Nanobody CDR Edits Against a Roadblock/LAMTOR2 Domain Protein

Let's start with the chemical problem. The site is a patchwork: strand edges with open backbone, a glycine-proline loop with few side chains to grip, one exposed arginine, and a leucine and a tyrosine nearby. A binder has to satisfy the polar backbone, cover the greasy patches and answer the positive charge, all at once. The target is a Roadblock/LAMTOR2 domain-containing protein from a Planctomycetota bacterium, and the sequence shown may be one domain of it. The binder is a nanobody, numbered sequentially along the chain. Both the structures and the changes in binding here are a computational model's predictions; nobody has observed them in an experiment.

Target sequence: MPAKSPEDIIQALYDAAQNGLRVSVVSGGGGGDASEATLLALLALMMPGVPEHRVGTVGTTPQQITFSGPTKFIIVQNIAKEEYLEVSFDGGSTYMVVISGGQIALPCRITGLYVRSSVGSSGYEILATV

Starting nanobody: QVQLQESGGGLVQAGGSLRLSCTTSGLTSSIGTLSWFRQAPGEEREFVGAILLDSGYTDYADSVKGRFTISRDNAKNTFYLQMNSLKTEDTAVYYCAALKLGGDIYTKDYDYWGQGTQVTVSS

Predicted structure:
Amino acid sequence: MPAKSPEDIIQALYDAAQNGLRVSVVSGGGGGDASEATLLALLALMMPGVPEHRVGTVGTTPQQITFSGPTKFIIVQNIAKEEYLEVSFDGGSTYMVVISGGQIALPCRITGLYVRSSVGSSGYEILATV
Amino acid sequence: QVQLQESGGGLVQAGGSLRLSCTTSGLTSSIGTLSWFRQAPGEEREFVGAILLDSGYTDYADSVKGRFTISRDNAKNTFYLQMNSLKTEDTAVYYCAALKLGGDIYTKDYDYWGQGTQVTVSS
Repeated sequence: MPAKSPEDIIQALYDAAQNGLRVSVVSGGGGGDASEATLLALLALMMPGVPEHRVGTVGTTPQQITFSGPTKFIIVQNIAKEEYLEVSFDGGSTYMVVISGGQIALPCRITGLYVRSSVGSSGYEILATV
Repeated sequence: QVQLQESGGGLVQAGGSLRLSCTTSGLTSSIGTLSWFRQAPGEEREFVGAILLDSGYTDYADSVKGRFTISRDNAKNTFYLQMNSLKTEDTAVYYCAALKLGGDIYTKDYDYWGQGTQVTVSS
């Protein structure tokens, strides 16, 4: 599915509302949870998919995390208290660091990725829509 | 080293069928997707279809959906494109390609490519 500008996304939601769909928009930027909830609601309306959830721990040996089909959107979170998580999108060749308690979120059309801990053991939590 | 070699191309009449093969060697566990692309003269290369190696999920371009089918024979390290109800518009060089896990399966930037095989559909 092609990427759309924010203006295109808002127009699509308005058009969907003409068919009985209602959307609440949270004004202001005060609460991070409110802003995140609004973005998640917009994404759900624009990019319907089946959520797939992966939770686990990983040592320094890379592990594959796979999904049942191409993703639409992913969130990868490092749930470890101290250790860094490393994530690869190129078959385990190069890694991006996700600090303790950090996350990355992006639209992407992938079938899986690699995770590993920088040292010791890290926890990960991944949500993808497929 | 990952190597891909297409075969099975040729001349076929419109309405006919043809099966392309892609023989693979050196596939590592890091490869997540095998795909077919095609390129007609003067056109950009276009996605035809893909198979995900872990799940067996397949997807196809709208222009070929219902007519083309991808399958795989792991014992022979080969995957196939069965092309039915061929049209003159399907005339192109067909390429197989492999993508590492984490790559965008609909991009034209796959990691490994075959050399291509010509398919010509005559009216």

In the starting model, the binder's CDR3 does much of the work. L101 sits among the target's Q64, T66, G112, L113 and Y114, and D104 forms a salt bridge with the target's R109. CDR1 and CDR2 reach G91, T66 and the S68–P70 loop. Each round edits the working design, meaning the best predicted so far.

1. We begin in CDR1 with S29Q. Predicted affinity after S29Q stands below that of the working design, so S29 stays. The contact here is a hydrogen bond from the binder's own backbone to the target's Q64, and it survives the edit. The listed contacts therefore don't explain the drop; perhaps the longer, flexible glutamine costs something and finds no partner.

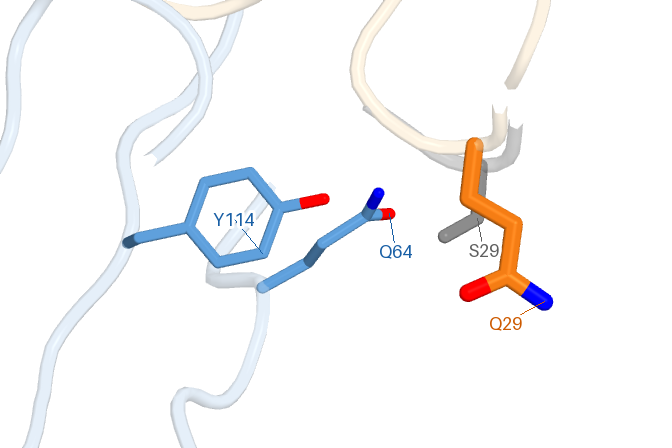
S29Q beside the target's Q64 and Y114, with the old side chain in gray, the new one in orange and the target's residues in blue. Here and below, any dashes link polar atoms that lie close in one sampled model; the text counts only contacts that most of the models share.

2. Two edits come together: S29G in CDR1 and Y57Q in CDR2. Once both are in the sequence, affinity is predicted to be lower, and neither is kept. G29 still makes the backbone bond to Q64. Y57 had packed against the target's G69 and P70, while Q57 only grazes S68, G69 and P70, and neighboring S55 loses its packing on S68. An aromatic ring probably covers a glycine-proline surface better than a polar amide does, though the pair can't be separated here.

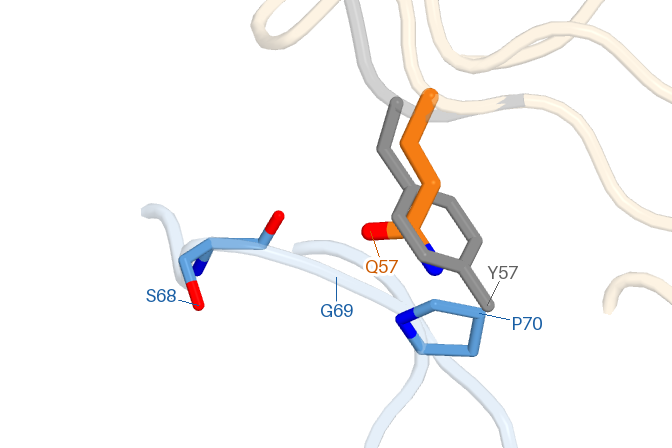
Y57Q beside the target's S68, G69 and P70.

3. Now CDR3, with D104L and Y106F together. For this double variant, the modelled strength of binding shrinks dramatically, so the working design is unchanged. D104 had paired with the target's R109, and Y106 had packed on P70 and R109. With both edits in, the model can't place the binder with confidence, so there are no new contacts to compare. Leucine can't answer arginine's positive charge, which is a likely part of the trouble, but this round doesn't isolate it.

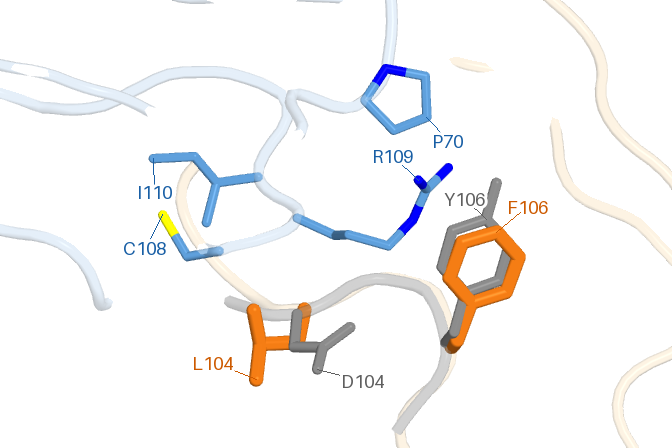
D104L and Y106F beside the target's P70, C108, R109 and I110.

4. Another CDR3 pair: L101Q and I105Y. As for this variant, the binder ends up binding far worse by prediction, and both edits are dropped. L101 had been surrounded by Q64, T66, G112, L113 and Y114, with a backbone-to-backbone bond to G91; I105 had packed on P70 and bonded to R109 through its backbone. The model finds no dependable arrangement for the variant. A polar glutamine may sit poorly near L113 and Y114, but I105Y could share the blame.

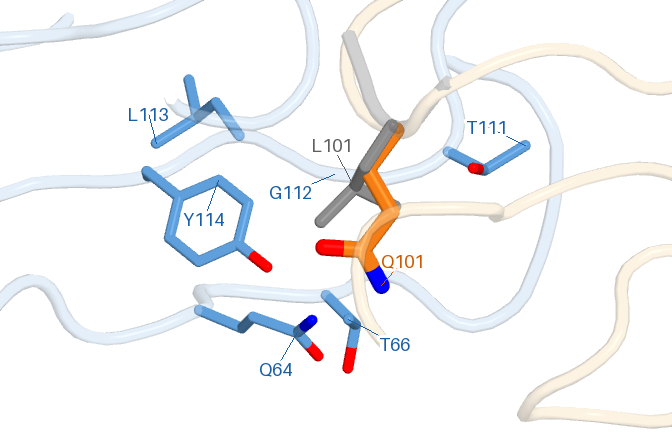
L101Q, laid onto the earlier design's pose, beside the target's Q64, T66, T111, G112, L113 and Y114.

5. The same position again, this time alone: L101Y. Within the binding region of the binder, L101Y strongly disfavors binding to the target, according to the model. L101 stays. The leucine's neighbors are those of the previous round, and again the binder can't be placed reliably. Tyrosine is much larger than leucine, so the likely reason is that the space doesn't accommodate the ring.

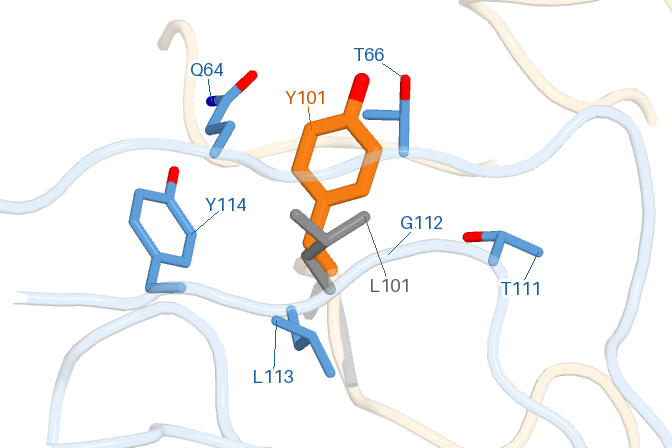
L101Y beside the target's Q64, T66, T111, G112, L113 and Y114.

6. Y57M in CDR2 is paired with G102P in CDR3. Predicted affinity after the two edits stands far below that of the working design, which carries on without them. Y57 had covered G69 and P70, and G102 had joined the target's G112, backbone to backbone. The variant yields no trustworthy placement. Proline puts a rigid ring where glycine has no side chain at all, a plausible source of disruption, but Y57M came along too.

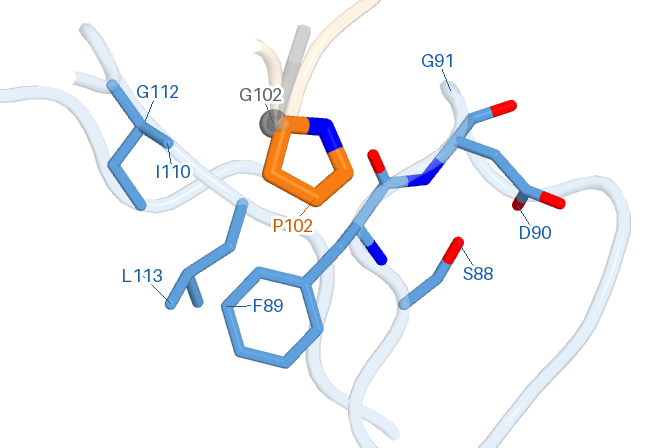
G102P, laid onto the earlier design's pose, beside the target's S88, F89, D90, G91, I110, G112 and L113.

7. Back to CDR2, with L52M. Once L52M is in the sequence, affinity is predicted to be higher, and M52 joins the working design. L52 had packed on the target's G69 and T111; M52 keeps both and adds S68. Methionine is longer and more flexible than leucine while still greasy, which probably helps it spread along this loop.

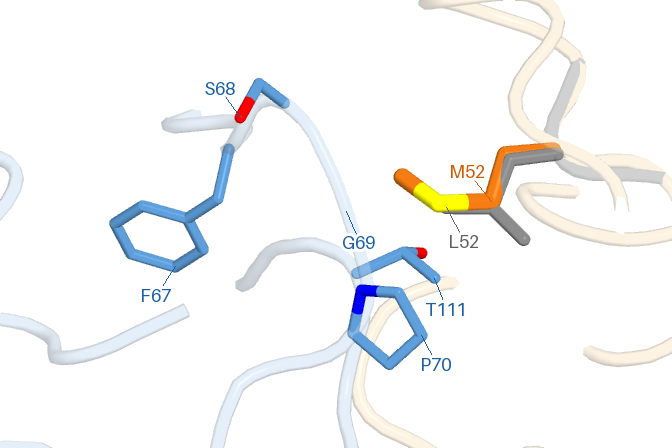
L52M beside the target's F67, S68, G69, P70 and T111.

8. Also in CDR2, D54N. For the D54N variant, the predicted strength of binding persists, about level with the working design, and D54 is retained. Both the acid and the amide hydrogen-bond to the target's T66 and pack against it. Threonine carries no charge, so a neutral partner plausibly serves as well as a negative one.

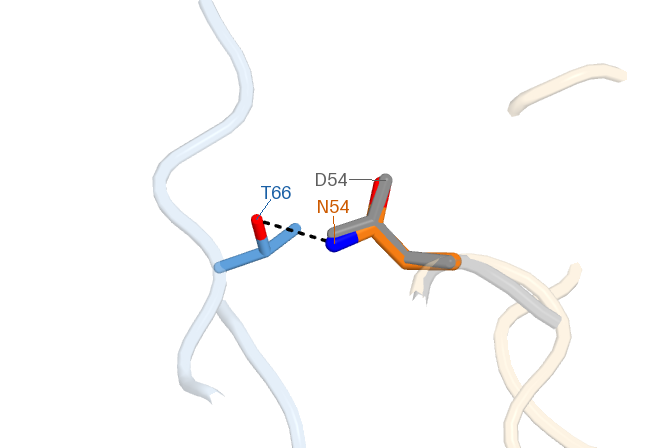
D54N beside the target's T66.

9. Two neighbors in CDR3 change: I105F and Y106R. As for this pair, the binder ends up binding far worse in the model, and neither edit is taken up. I105 had packed on P70 and held R109 through a backbone bond, and Y106 had packed on R109. Afterward the predicted pose can't be trusted. R106 would bring a positive charge toward the target's own arginine, so repulsion is a reasonable suspicion, but the round can't apportion the loss.

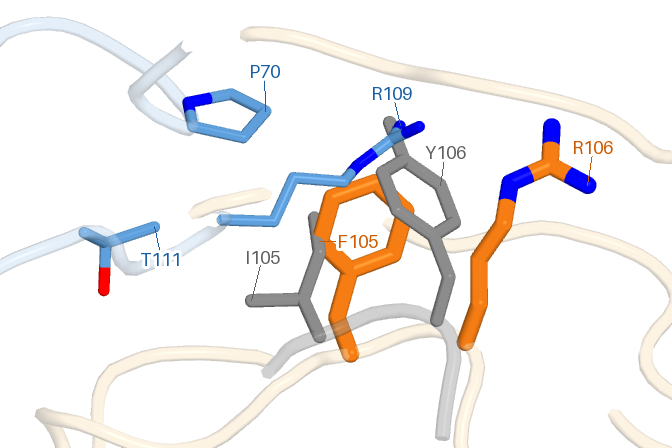
I105F and Y106R beside the target's P70, R109 and T111.

10. In CDR1, G32Q. Within the binding region of the binder, G32Q is predicted to disfavor binding to the target, so G32 remains. The glycine had little more than a glancing contact with T111, while Q32 gains a hydrogen bond to Q64. Elsewhere, M52 picks up P70, L101 picks up T111, and G102's backbone bonds to T111. Against that, S30 loses its packing on G91 and Y114, and M52 loses S68. The tally alone doesn't settle the result; one possibility is that the bulkier side chain forces its neighbors to shift at a net cost.

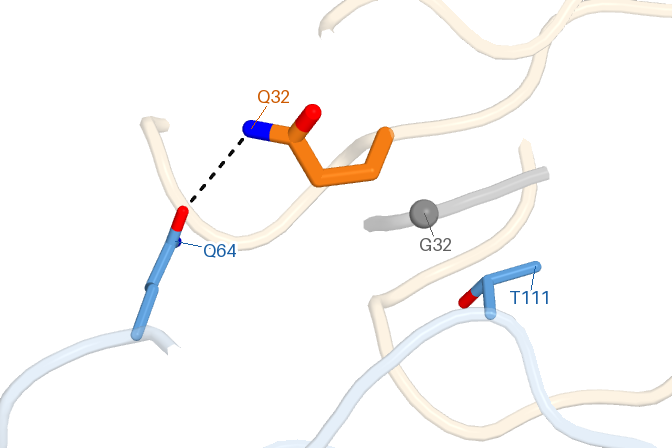
G32Q beside the target's Q64 and T111.

11. CDR2 again, with S55N. Predicted affinity after S55N stands above that of the working design, so N55 is carried forward. The side chain keeps its hydrogen bond to the backbone of the target's S68, while the packing on S68 is no longer seen. So the contacts don't show where the gain comes from; asparagine's longer polar side chain may simply suit that bond better.

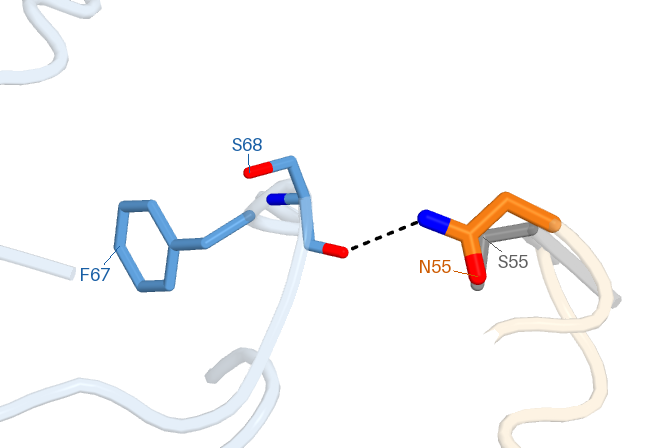
S55N beside the target's F67 and S68.

12. In CDR1, S30D. Once S30D is in the sequence, affinity is predicted to be essentially unchanged, and S30 stays. Serine and aspartate both pack on the target's G91 and Y114. Elsewhere, K100 loses its hydrogen bond to S93. The added negative charge finds no positive partner among the listed contacts, which may be why it brings no benefit.

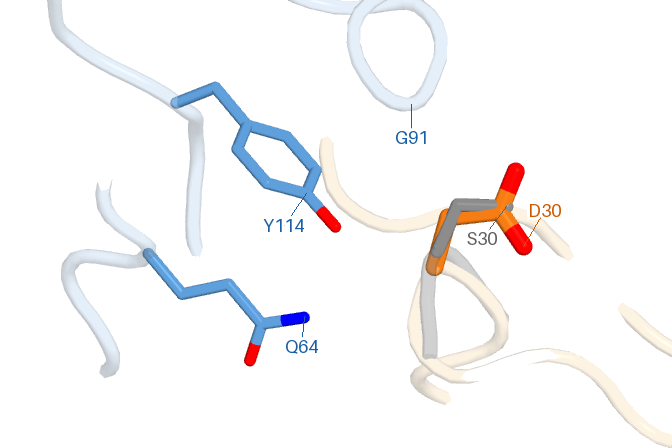
S30D beside the target's Q64, G91 and Y114.

13. G102L, on its own in CDR3. For the G102L variant, the modelled strength of binding shrinks severely, and the glycine is kept. G102 had met the target's G112 backbone to backbone, and with leucine the model offers no reliable pose. The likely problem is bulk: a side chain now has to fit where there was none.

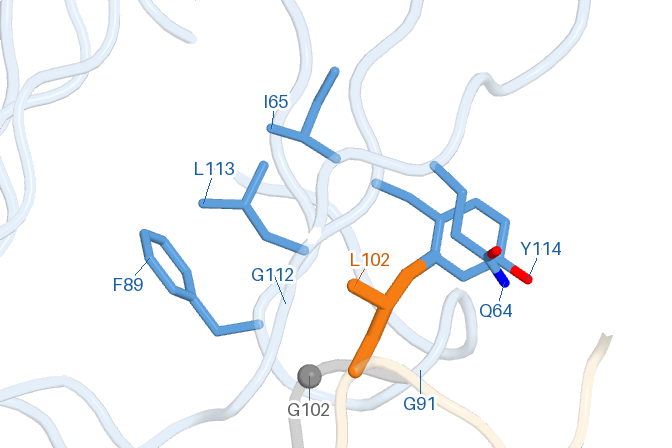
G102L beside the target's Q64, I65, F89, G91, G112, L113 and Y114.

14. The carried-forward N55 is edited: N55H. As for N55H, the binder ends up binding worse by prediction, so N55 holds its place. The asparagine had one hydrogen bond, to the backbone of S68. The histidine bonds to T66 and to the backbone of F67 instead, and packs on F67 and S68. That is more contact with less predicted affinity, so the list doesn't explain it; the bulkier ring may fit only at some cost.

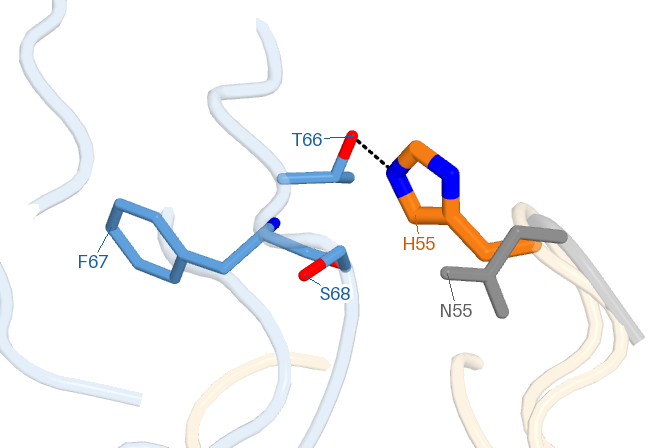
N55H beside the target's T66, F67 and S68, with the old binder laid onto the new pose.

15. D104L returns, now without company. Within the binding region of the binder, D104L strongly disfavors binding to the target in the model, and D104 stays. The aspartate had packed on R109 and formed a salt bridge with it; the leucine variant has no confidently predicted placement. Losing the negative charge opposite arginine is the natural inference, and this time no second edit clouds it.

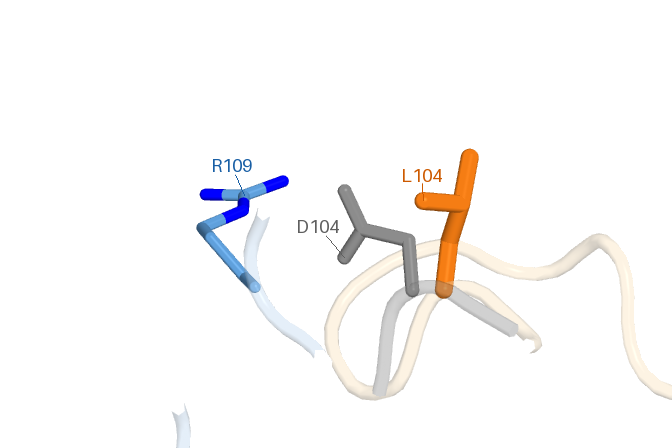
D104L, laid onto the earlier design's pose, beside the target's R109.

16. G102V and Y106L go in together. Predicted affinity after this pair stands far below that of the working design, and both are left out. G102 had its backbone bond to G112, and Y106 packed on P70 and R109; the variant's pose is too uncertain to read. Valine, like leucine before it, adds bulk at the glycine, which probably contributes, while the share due to Y106L stays unknown.

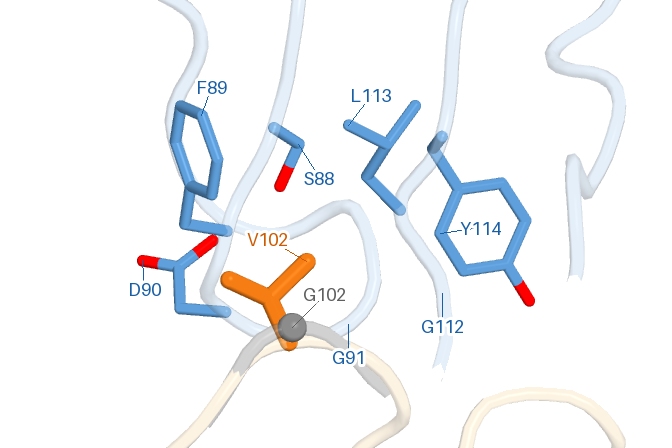
G102V, laid onto the earlier design's pose, beside the target's S88, F89, D90, G91, G112, L113 and Y114.

17. S30N in CDR1 is combined with D54N in CDR2. Once both are in the sequence, affinity is predicted to be higher, and both enter the working design. N30 keeps the packing on G91 and Y114 and adds a side-chain hydrogen bond to the backbone of G91. N54 keeps its bond to T66 but not the packing, and K100 loses its bond to S93. Since D54N alone had been about neutral in an earlier background, the new bond from N30 is a likely contributor, though S30N was never tested alone.

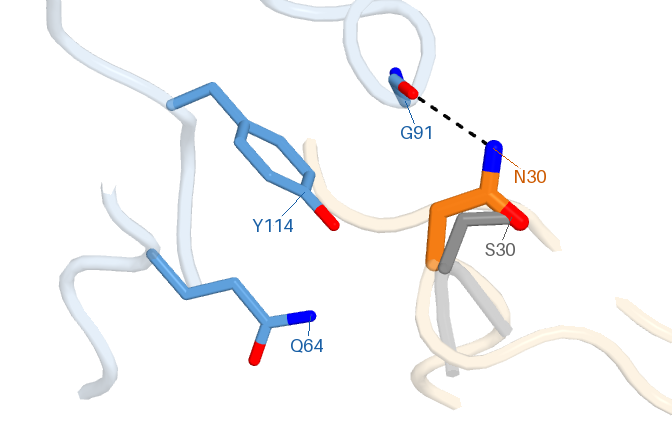
S30N beside the target's Q64, G91 and Y114, with the old binder laid onto the new pose.

18. I105Y, by itself in CDR3. For the I105Y variant, the predicted strength of binding shrinks, and I105 is retained. Isoleucine packed on P70 and bonded to R109 through its backbone. Tyrosine keeps both and also packs on R109 and T111, but D104 loses its packing on R109. Perhaps the larger ring crowds the neighboring aspartate's approach to the arginine.

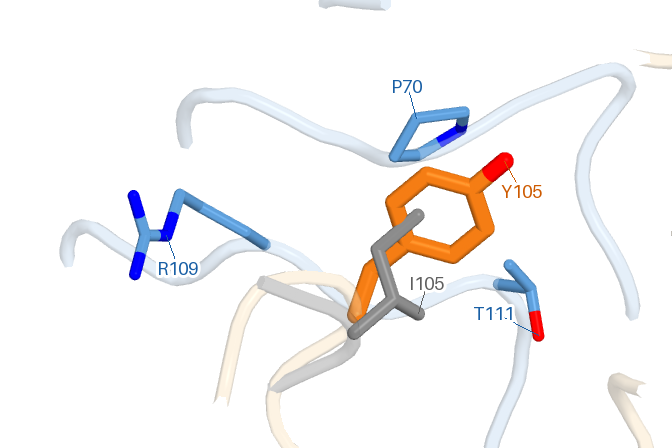
I105Y beside the target's P70, R109 and T111.

The best design overall carries S30N, L52M, D54N and S55N, and its predicted affinity is far above that of the start.

Final nanobody: QVQLQESGGGLVQAGGSLRLSCTTSGLTSNIGTLSWFRQAPGEEREFVGAIMLNNGYTDYADSVKGRFTISRDNAKNTFYLQMNSLKTEDTAVYYCAALKLGGDIYTKDYDYWGQGTQVTVSS

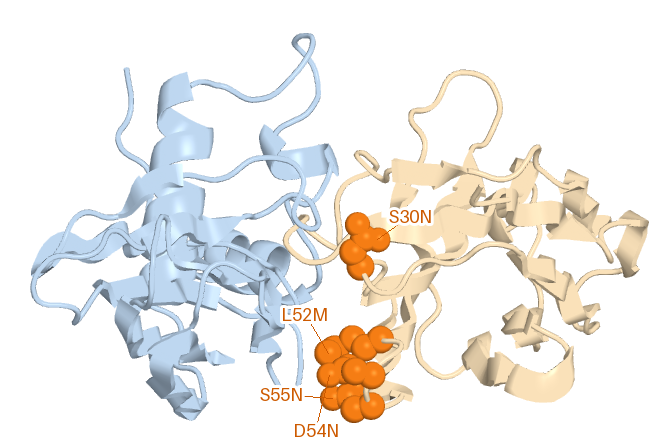
The whole final complex, with the target in pale blue, the binder in pale orange and the side chains that differ from the start as orange spheres.

So what does this target want from a binder? The predictions favor a CDR3 left largely alone. Position 101 favors leucine, greasy and mid-sized; tyrosine fails there on its own, and glutamine fails in company. Position 102 favors glycine, since leucine alone is very costly and proline and valine fare no better in pairs. Position 104 favors a negative charge facing R109. Position 105 favors isoleucine over tyrosine. Y106 is best kept for now, although its replacements were only ever tried alongside other edits.

The gains come from CDR1 and CDR2. Against the S68–P70 loop, the predictions favor a flexible, greasy methionine at 52 and a compact amide at 55, with histidine a step back. Y57 looks worth keeping, with the caveat that it was never edited alone. At 54, acid and amide look interchangeable beside T66. At 30, asparagine looks promising for reaching the backbone of G91, but that rests on a paired edit. Positions 29 and 32 favor staying small, at least over glutamine.

What to avoid, then, is bulk at 102, lost charge at 104, and the assumption that more contacts must mean tighter binding: G32Q, N55H and I105Y all gain contacts, and all are predicted to bind worse.